# Mutations at the interface between a nanobody and a Ruminococcus WXG100 protein

The starting design was a 112-residue nanobody (VHH) that could not be placed with confidence on its target, a WXG100 family type VII secretion target from Ruminococcus. Every structure and binding effect described here was computed, not measured.

Target sequence: MSEHTIRAQTEHPEEAILAFSKELGEYVDTMSRLFLQLKQEHANMHDFWRGEQYDRFSAFLDATVADAVKQLKLLHAMEGDLARKAKLLREAQRQ

Starting design: EVQLVESGGGLVQAGGSLRLSCVASGIFSILFKVAWYRQPPGNERDWVATIKRAETDYADSVKGRFTVSRDNAKNTLYLQMNSLEPEDTATYYCWDRVLKIWGQGTLVTVSS

Here is the predicted structure of the unmutated complex.
Amino acid sequence: MSEHTIRAQTEHPEEAILAFSKELGEYVDTMSRLFLQLKQEHANMHDFWRGEQYDRFSAFLDATVADAVKQLKLLHAMEGDLARKAKLLREAQRQ
Amino acid sequence: EVQLVESGGGLVQAGGSLRLSCVASGIFSILFKVAWYRQPPGNERDWVATIKRAETDYADSVKGRFTVSRDNAKNTLYLQMNSLEPEDTATYYCWDRVLKIWGQGTLVTVSS
């Protein structure tokens, strides 16, 4: 059996965790802006789209965005937890 | 719709303290990356403090005197202002950098 080659990132796990936390945060920010933009564009459509089909789509979109916001809040909390874990690991290695 | 509403401004004597609040409301009320700005009378809007993720940052003129914090359960951002000086007189605004929205502002007047 051959030895598995370890990448340079695995030699500094606290740095890899922190980098992932930052990437997760950027993803959360981008998705938050895109969902808000989707809501705003849909609301703007009311200027020239009205009726029962618009209302049903609006209700579906509201439910979809509400679920997305819940998940984005959880991912944001995970981002913070990962950042704290990385800082604790870094401090432990220095001591 | 999402809305930011500042409150807690008022008249205070120099050396005093004041806590401002910024409440996010609506179905999309998220406060991930938020900042305080202030606009002194007759001047442009200046950055005061930012809170994003787990980091806070402050303008040099307020370091050690102002503290920003967040209560995620209430979707509220706070600015604790201590050791206030007349130069801190301004309308204070909340800014959500992710959603790109401003609040309406709250006036703080610091008298000698």
């Amino acid at each position: 059996m051959s030895e598995h080659t370890i990448r340079a990132q695995t030699e500094h796990p606290e740095e890899a965790i922190l980098a992932f936390s930052k990437e997760l945060g950027e993803y959360v920010d981008t998705m938050s802006r895109l969902f808000l933009q989707l809501k705003q564009e849909h609301a703007n459509m009311h200027d020239f789209w009205r009726g029962e089909q618009y209302d049903r789509f609006s209700a579906f979109l509201d439910a979809t965005v509400a679920d997305a916001v819940k998940q984005l809040k959880l991912l944001h909390a995970m981002e913070g937890d990962l950042a704290r874990k990385a800082k604790l690991l870094r401090e432990a290695q220095r001591q | 719709e999402v809305q930011l509403v500042e409150s807690g401004g008022g008249l205070v004597q120099a050396g005093g303290s004041l806590r401002l609040s910024c409440v996010a409301s609506g179905i999309f009320s998220i406060l991930f990356k938020v900042a305080w700005y202030r606009q002194p009378p007759g001047n442009e809007r200046d950055w005061v403090a930012t809170i994003k993720r787990a980091e806070t940052d402050y303008a040099d003129s307020v370091k050690g005197r102002f503290t920003v914090s967040r209560d995620n359960a209430k979707n509220t951002l706070y600015l604790q202002m201590n050791s206030l000086e007349p130069e801190d007189t301004a309308t204070y605004y909340c800014w959500d950098r992710v959603l790109k929205i401003w609040g309406q502002g709250t006036l703080v007047t610091v008298s000698s």

Residues are numbered sequentially along each chain, not by an antibody scheme. All mutations were in the binder, and each mutant was made from the baseline, the best design so far.

## The binding loops: CDR1, CDR2 and CDR3

The first mutant combined Phe28 to Tyr in CDR1 with Leu99 to Phe in CDR3, where neither original residue had a defined partner. The predicted effect on binding was detrimental. The pose remained uncertain, so no contact accounted for the cost of adding a hydroxyl and an aromatic ring.

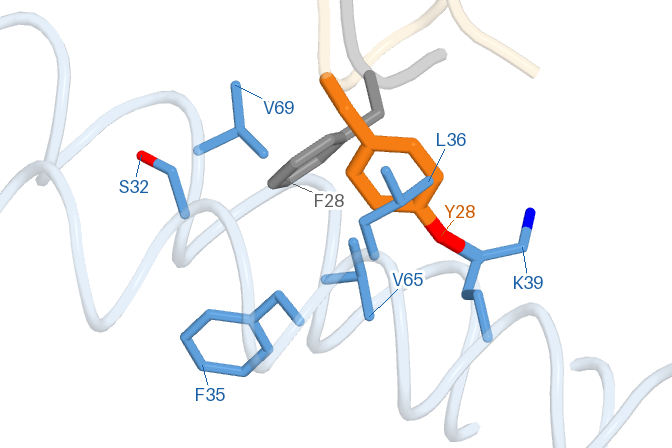
Phe28 to Tyr, with the old side chain in gray, the new one in orange, and target residues including Phe35, Leu36 and Val65 in blue. Only one of the repeated predictions is pictured each time, with dashes for its possible hydrogen bonds; some don't hold up in repeat predictions, and the text doesn't count them.

Ile30 to Val in CDR1 was paired with Arg53 to Ile in CDR2, again without known prior contacts. Against the baseline, predicted binding was about equivalent. Val30 rested on target Lys73, and Ile53 on target Glu79 and Gly80, but this placement brought no clear advantage and neither mutation was kept.

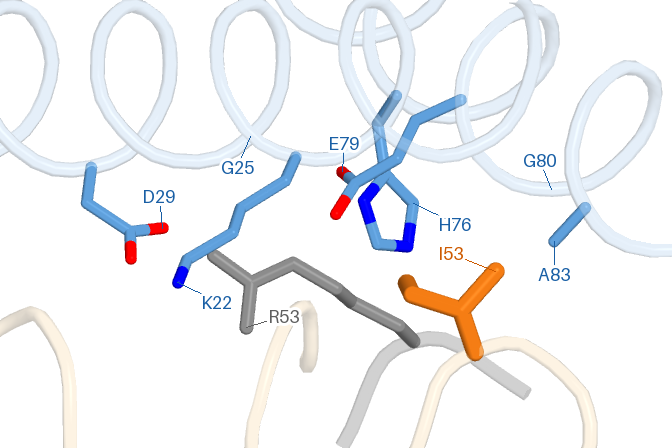
Arg53 to Ile, near target His76, Glu79 and Gly80.

Phe32 to Asp in CDR1 and Arg53 to Ser replaced two large side chains whose partners were unresolved. The pair was predicted to weaken binding. No reliable pose emerged, although such short polar residues may have offered too little surface to bury.

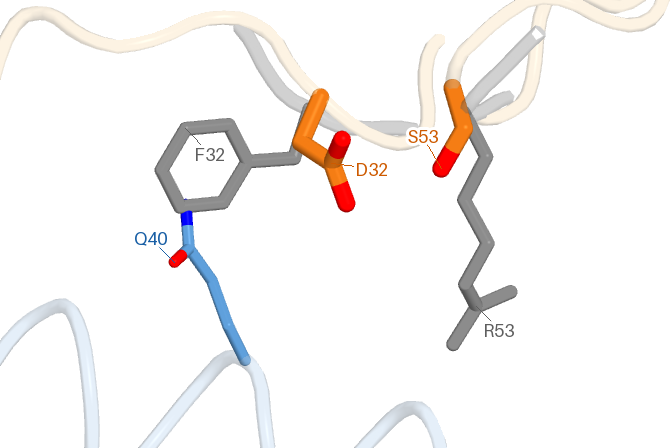
Phe32 to Asp and Arg53 to Ser, with target Gln40 and the old binder laid onto the new pose.

Lys33 to Phe in CDR1 and Arg97 to Lys in CDR3 altered two basic residues with no assigned contacts. The modelled mutant looked like a worse binder than the baseline. It had lost a positive charge, but its placement was too uncertain to explain the result.

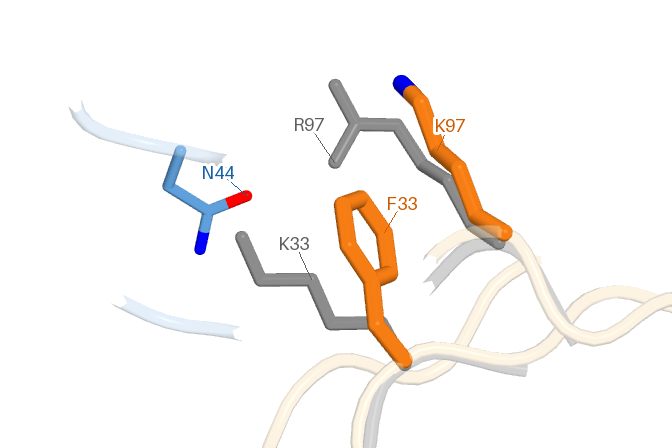
Lys33 to Phe and Arg97 to Lys, with target Asn44 and the old binder laid onto the new pose.

Ile30 to Leu and, in CDR3, Lys100 to Arg were conservative exchanges at sites without established partners. Predicted target engagement improved greatly, and this mutant became the baseline. The binder now had a defined pose, with Leu30 against target Lys73 and Arg100 against target Arg33. Arginines can stack their flat guanidinium groups despite their like charge, and leucine's different branching may have fitted better, but the two contributions could not be separated.

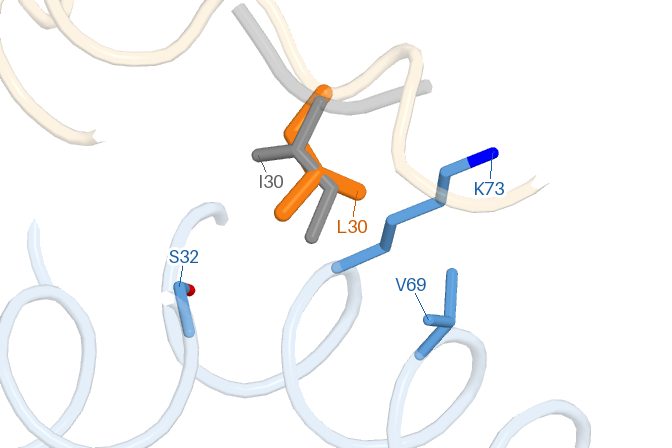
Ile30 to Leu, with target Ser32, Val69 and Lys73.

## CDR2 and the other loop contacts

Phe32 to Leu was combined with Arg53 to Met. Phe32 had nestled among target Val28, Leu72, Lys73 and His76, while Arg53 formed a salt bridge with target Glu79. The computed effect on binding was detrimental. Both new residues touched only target His76, with Leu32 making a backbone hydrogen bond to it. Elsewhere, binder Leu30 and Lys33 gained contacts with target Val69 and His76, while binder Glu1 and Ile27 lost packing against target Lys39 and Ala66. Losing the broad aromatic contact, the salt bridge or both probably outweighed the gains.

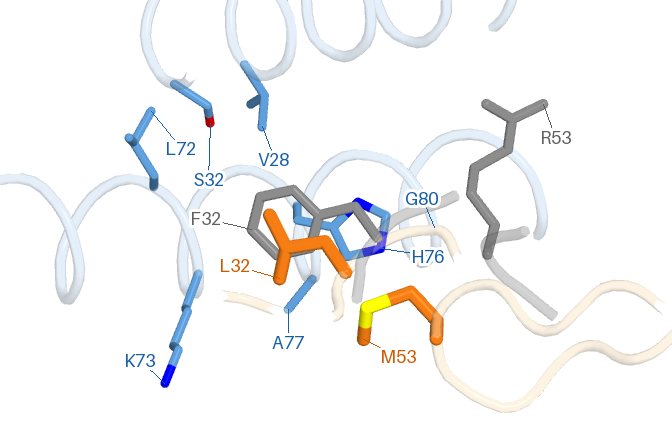
Phe32 to Leu and Arg53 to Met, near target Val28, Leu72, Lys73 and His76.

Ala54 to Glu added a negative charge at a CDR2 position that had no persistent target contact. Predicted binding was stronger than the baseline's, and the mutation was carried forward. Glu54 had no steady partner in this model either, so direct contacts did not explain the gain. Longer-range attraction to basic target residues was one possibility.

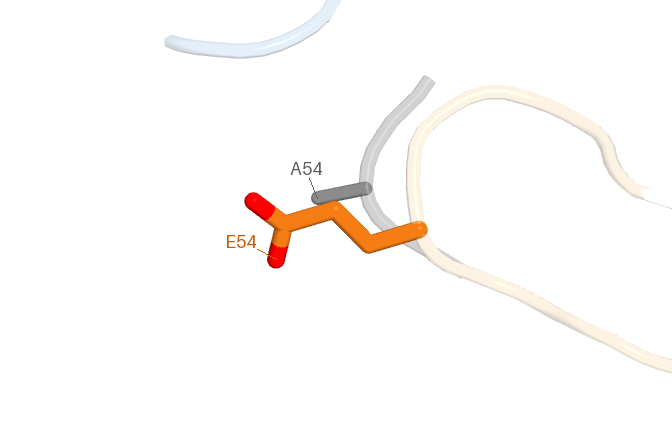
Ala54 to Glu, with no target residue close enough to be drawn.

Ile27 to Thr in CDR1 was made together with Arg100 to Ser. Ile27 had covered target Val65 and Ala66, and Arg100 had lain against target Arg33. The mutations were predicted to weaken binding severely, and the binder could no longer be placed reliably. A hydroxyl may have suited the nonpolar patch poorly, and serine was probably too short to replace the arginine contact. Either could have been responsible.

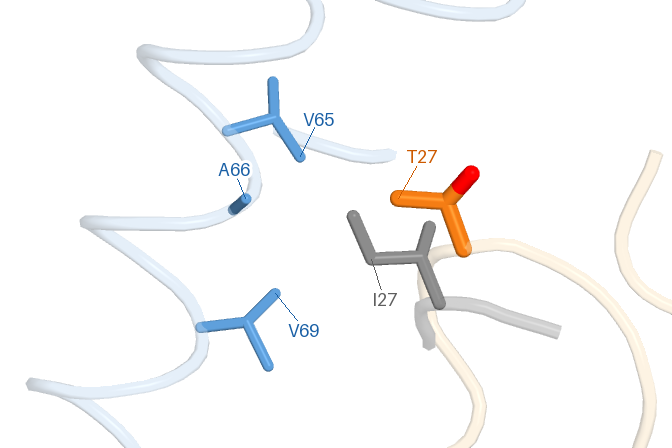
Ile27 to Thr, with target Val65, Ala66 and Val69.

Glu55 to Val replaced a CDR2 residue that formed a salt bridge with target Lys87. In the model, this mutant looked like neither a better nor a worse binder, and Glu55 was retained. Val55 made no lasting contact, while binder Arg53 gained one with target Gly80. The bridge may have contributed little, as is common for exposed ion pairs, or the new packing may have offset its loss.

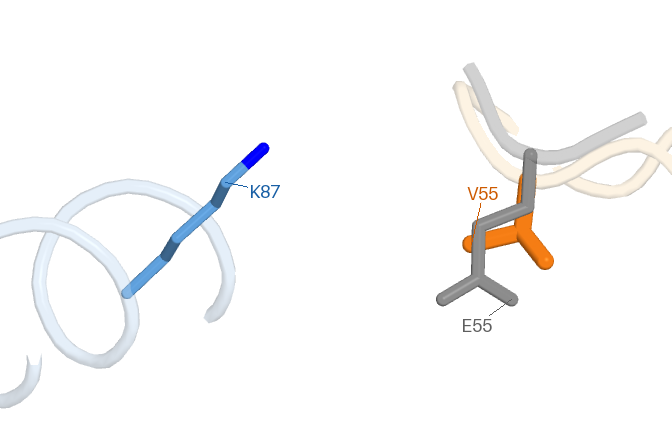
Glu55 to Val, with target Lys87.

Arg53 to Lys preserved the charge of a residue that packed and paired with target Glu79. Predicted target engagement was sharply reduced, and no dependable pose remained. Positive charge alone was apparently insufficient here. Side-chain shape or hydrogen-bond geometry may have mattered, although there were no contacts to confirm this.

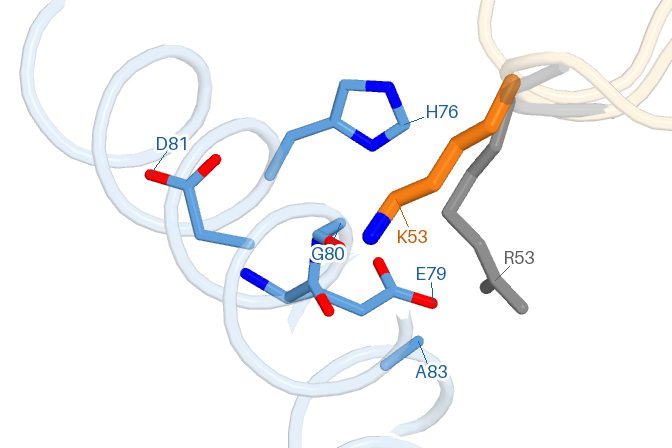
Arg53 to Lys, laid onto the earlier design's pose near target His76, Glu79 and Gly80.

Val34 to Met in CDR1 was paired with Arg53 to His. Val34 had no regular target partner, whereas Arg53 held the bridge to target Glu79. The predicted effect on binding was favorable, and both mutations entered the baseline. His53 lay against target His76 and Gly80 and hydrogen-bonded to Glu79, which now formed a salt bridge with binder Lys52. Met34 made no steady target contact, and binder Leu30 lost its contact with target Lys73. The compact ring may have fitted well over the glycine while Lys52 took over the charge pairing, but an indirect contribution from Met34 could not be excluded.

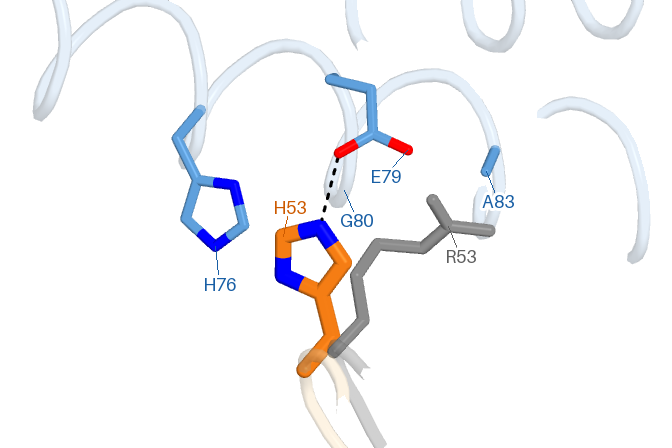
Arg53 to His, with target His76, Glu79, Gly80 and Ala83.

## The surface around target Asp29, His76 and Glu79

Lys52 to Tyr in CDR2 was combined with Val98 to Thr in CDR3. Lys52 had paired with target Glu79, while Val98 touched target Asp29 and made a backbone hydrogen bond to target Arg33. Predicted binding was roughly equivalent to that of the baseline, which was retained. Tyr52 met target His76 and hydrogen-bonded to Glu79, against which binder His53 now also packed. Thr98 kept valine's contacts and added a hydrogen bond to Asp29. These interactions may have balanced the lost salt bridge.

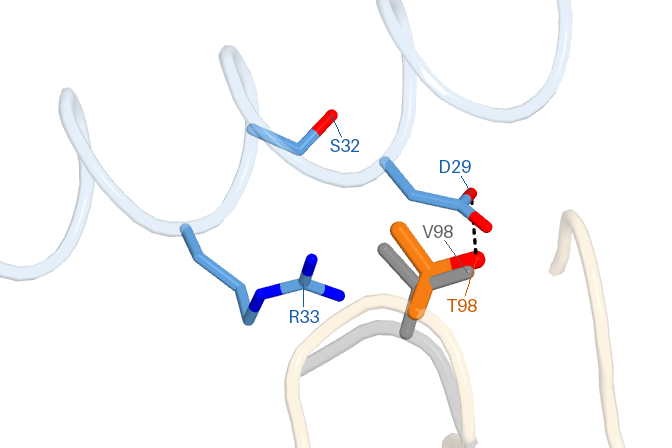
Val98 to Thr, with target Asp29, Ser32 and Arg33.

Lys33 to His and Lys52 to Tyr replaced the lysines that formed salt bridges with target Asp29 and Glu79, respectively. The pair was predicted to leave binding about unchanged and was not adopted. His33 had no stable partner, while Tyr52 packed against target His76 and Glu79 and hydrogen-bonded to the latter. Neither bridge seemed indispensable, at least with tyrosine present.

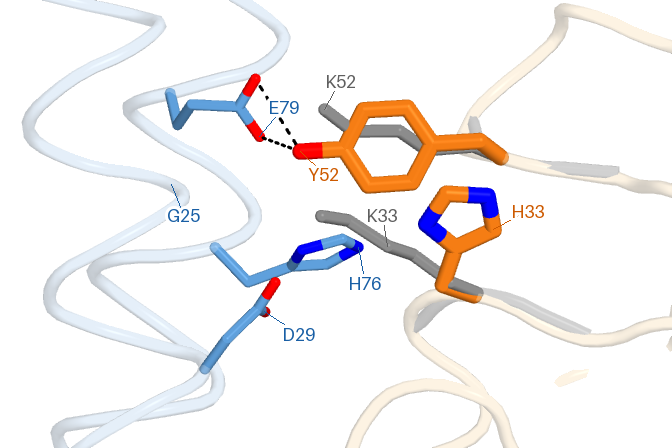
Lys52 to Tyr and Lys33 to His, with target Gly25, Asp29, His76 and Glu79.

Val98 to Thr was then made alone, at the site touching target Asp29 and Arg33. The modelled mutant looked like neither a stronger nor a weaker binder, so valine stayed. Thr98 again preserved the existing contacts and hydrogen-bonded to Asp29. That bond probably just repaid the cost of drawing polar groups away from water.

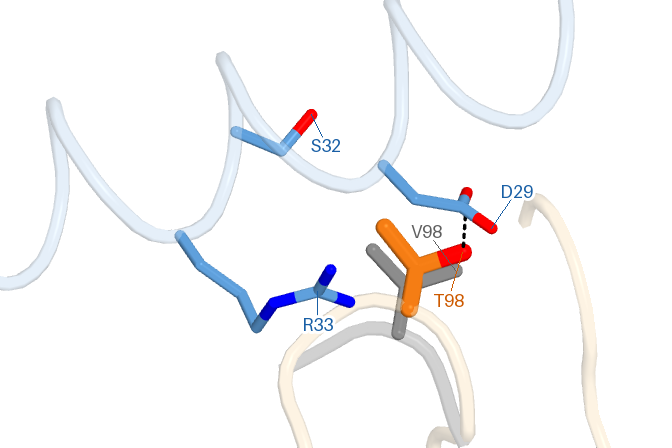
Val98 to Thr, beside target Asp29, Ser32 and Arg33.

Lys33 to Arg lengthened the binder side chain that packed and paired with target Asp29. Predicted target engagement was comparable to the baseline's, and lysine was kept. The new arginine bridged both target Asp29 and Glu79 and hydrogen-bonded to the backbone of target Gly25. Binder His53, however, exchanged its hydrogen bond with Glu79 for packing, which suggested that competition for this carboxylate offset the added bonds.

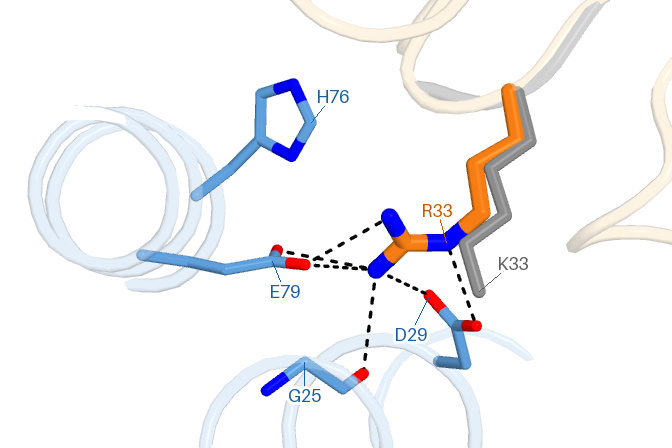
Binder Lys33 to Arg, with target Gly25, Asp29, His76 and Glu79.

Phe32 to Trp and Val98 to Phe enlarged two interface residues. Phe32 had contacted target Val28, Leu72, Lys73 and His76, and Val98 had contacted target Asp29 and Arg33. The predicted effect on binding was strongly detrimental, and the pose became uncertain. One or both larger side chains may have crowded a closely fitted surface.

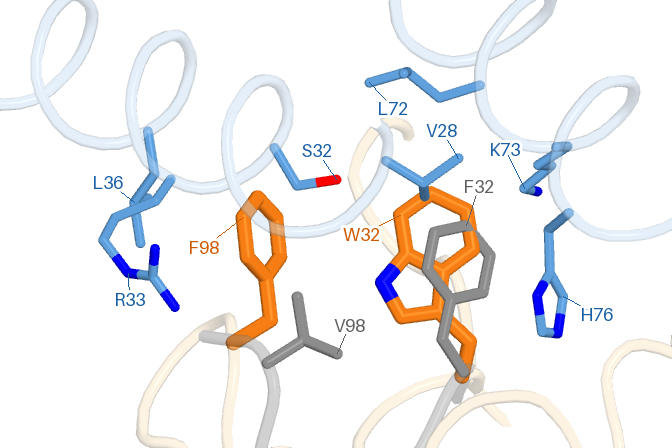
Phe32 to Trp and Val98 to Phe, near target Val28, Arg33, Leu72 and His76.

## The complete interface

The best design carried Ile30 to Leu, Val34 to Met, Arg53 to His, Ala54 to Glu and Lys100 to Arg. It was predicted to bind far better than the starting design, with a confidently modelled interface on the target's helices.

Final design: EVQLVESGGGLVQAGGSLRLSCVASGIFSLLFKMAWYRQPPGNERDWVATIKHEETDYADSVKGRFTVSRDNAKNTLYLQMNSLEPEDTATYYCWDRVLRIWGQGTLVTVSS

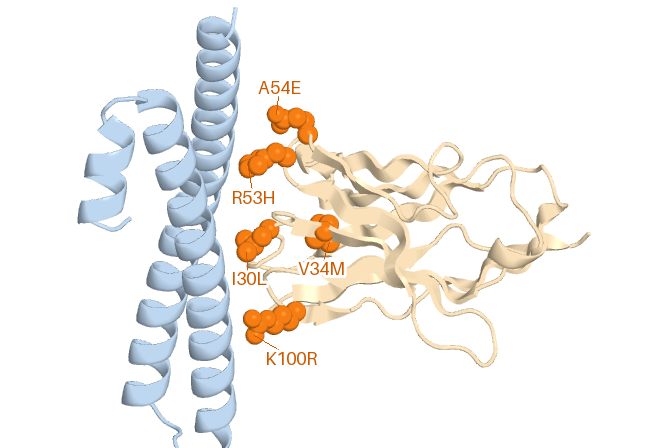
The final complex, with the target in pale blue, the binder in pale orange, and side chains that differ from the start as orange spheres.

The predictions favored a binder with nonpolar CDR1 contacts: Ile27 on target Val65 and Ala66, Phe28 among target Phe35, Leu36, Lys39, Val65 and Val69, and Phe32 among target Val28, Leu72, Lys73 and His76. CDR3 supplied a small branched residue at position 98, either Val or Thr, with Leu99 on target Ser32 and Leu36 and Arg100 against target Arg33. Framework Glu1 and Val2 reached target Lys39 and Leu36. Leu30 and Met34 each arrived in a favorable pair but had no steady contact in the final model.

In CDR2, the favored arrangement placed His53 over target Gly80 and offered a hydrogen-bond donor, Lys or Tyr at position 52, to target Glu79. An acidic residue was preferred to alanine at position 54, where Glu ultimately paired with target Arg84. The salt bridges made by binder Lys33, Lys52 and Glu55 appeared replaceable, and extra hydrogen bonds from positions 33 and 98 brought no clear gain. The predictions argued against lysine at position 53 and, on the evidence of paired mutations only, against shrinking Phe32 or Arg100 and making the nonpolar contact residues bulkier or, in CDR1, more polar.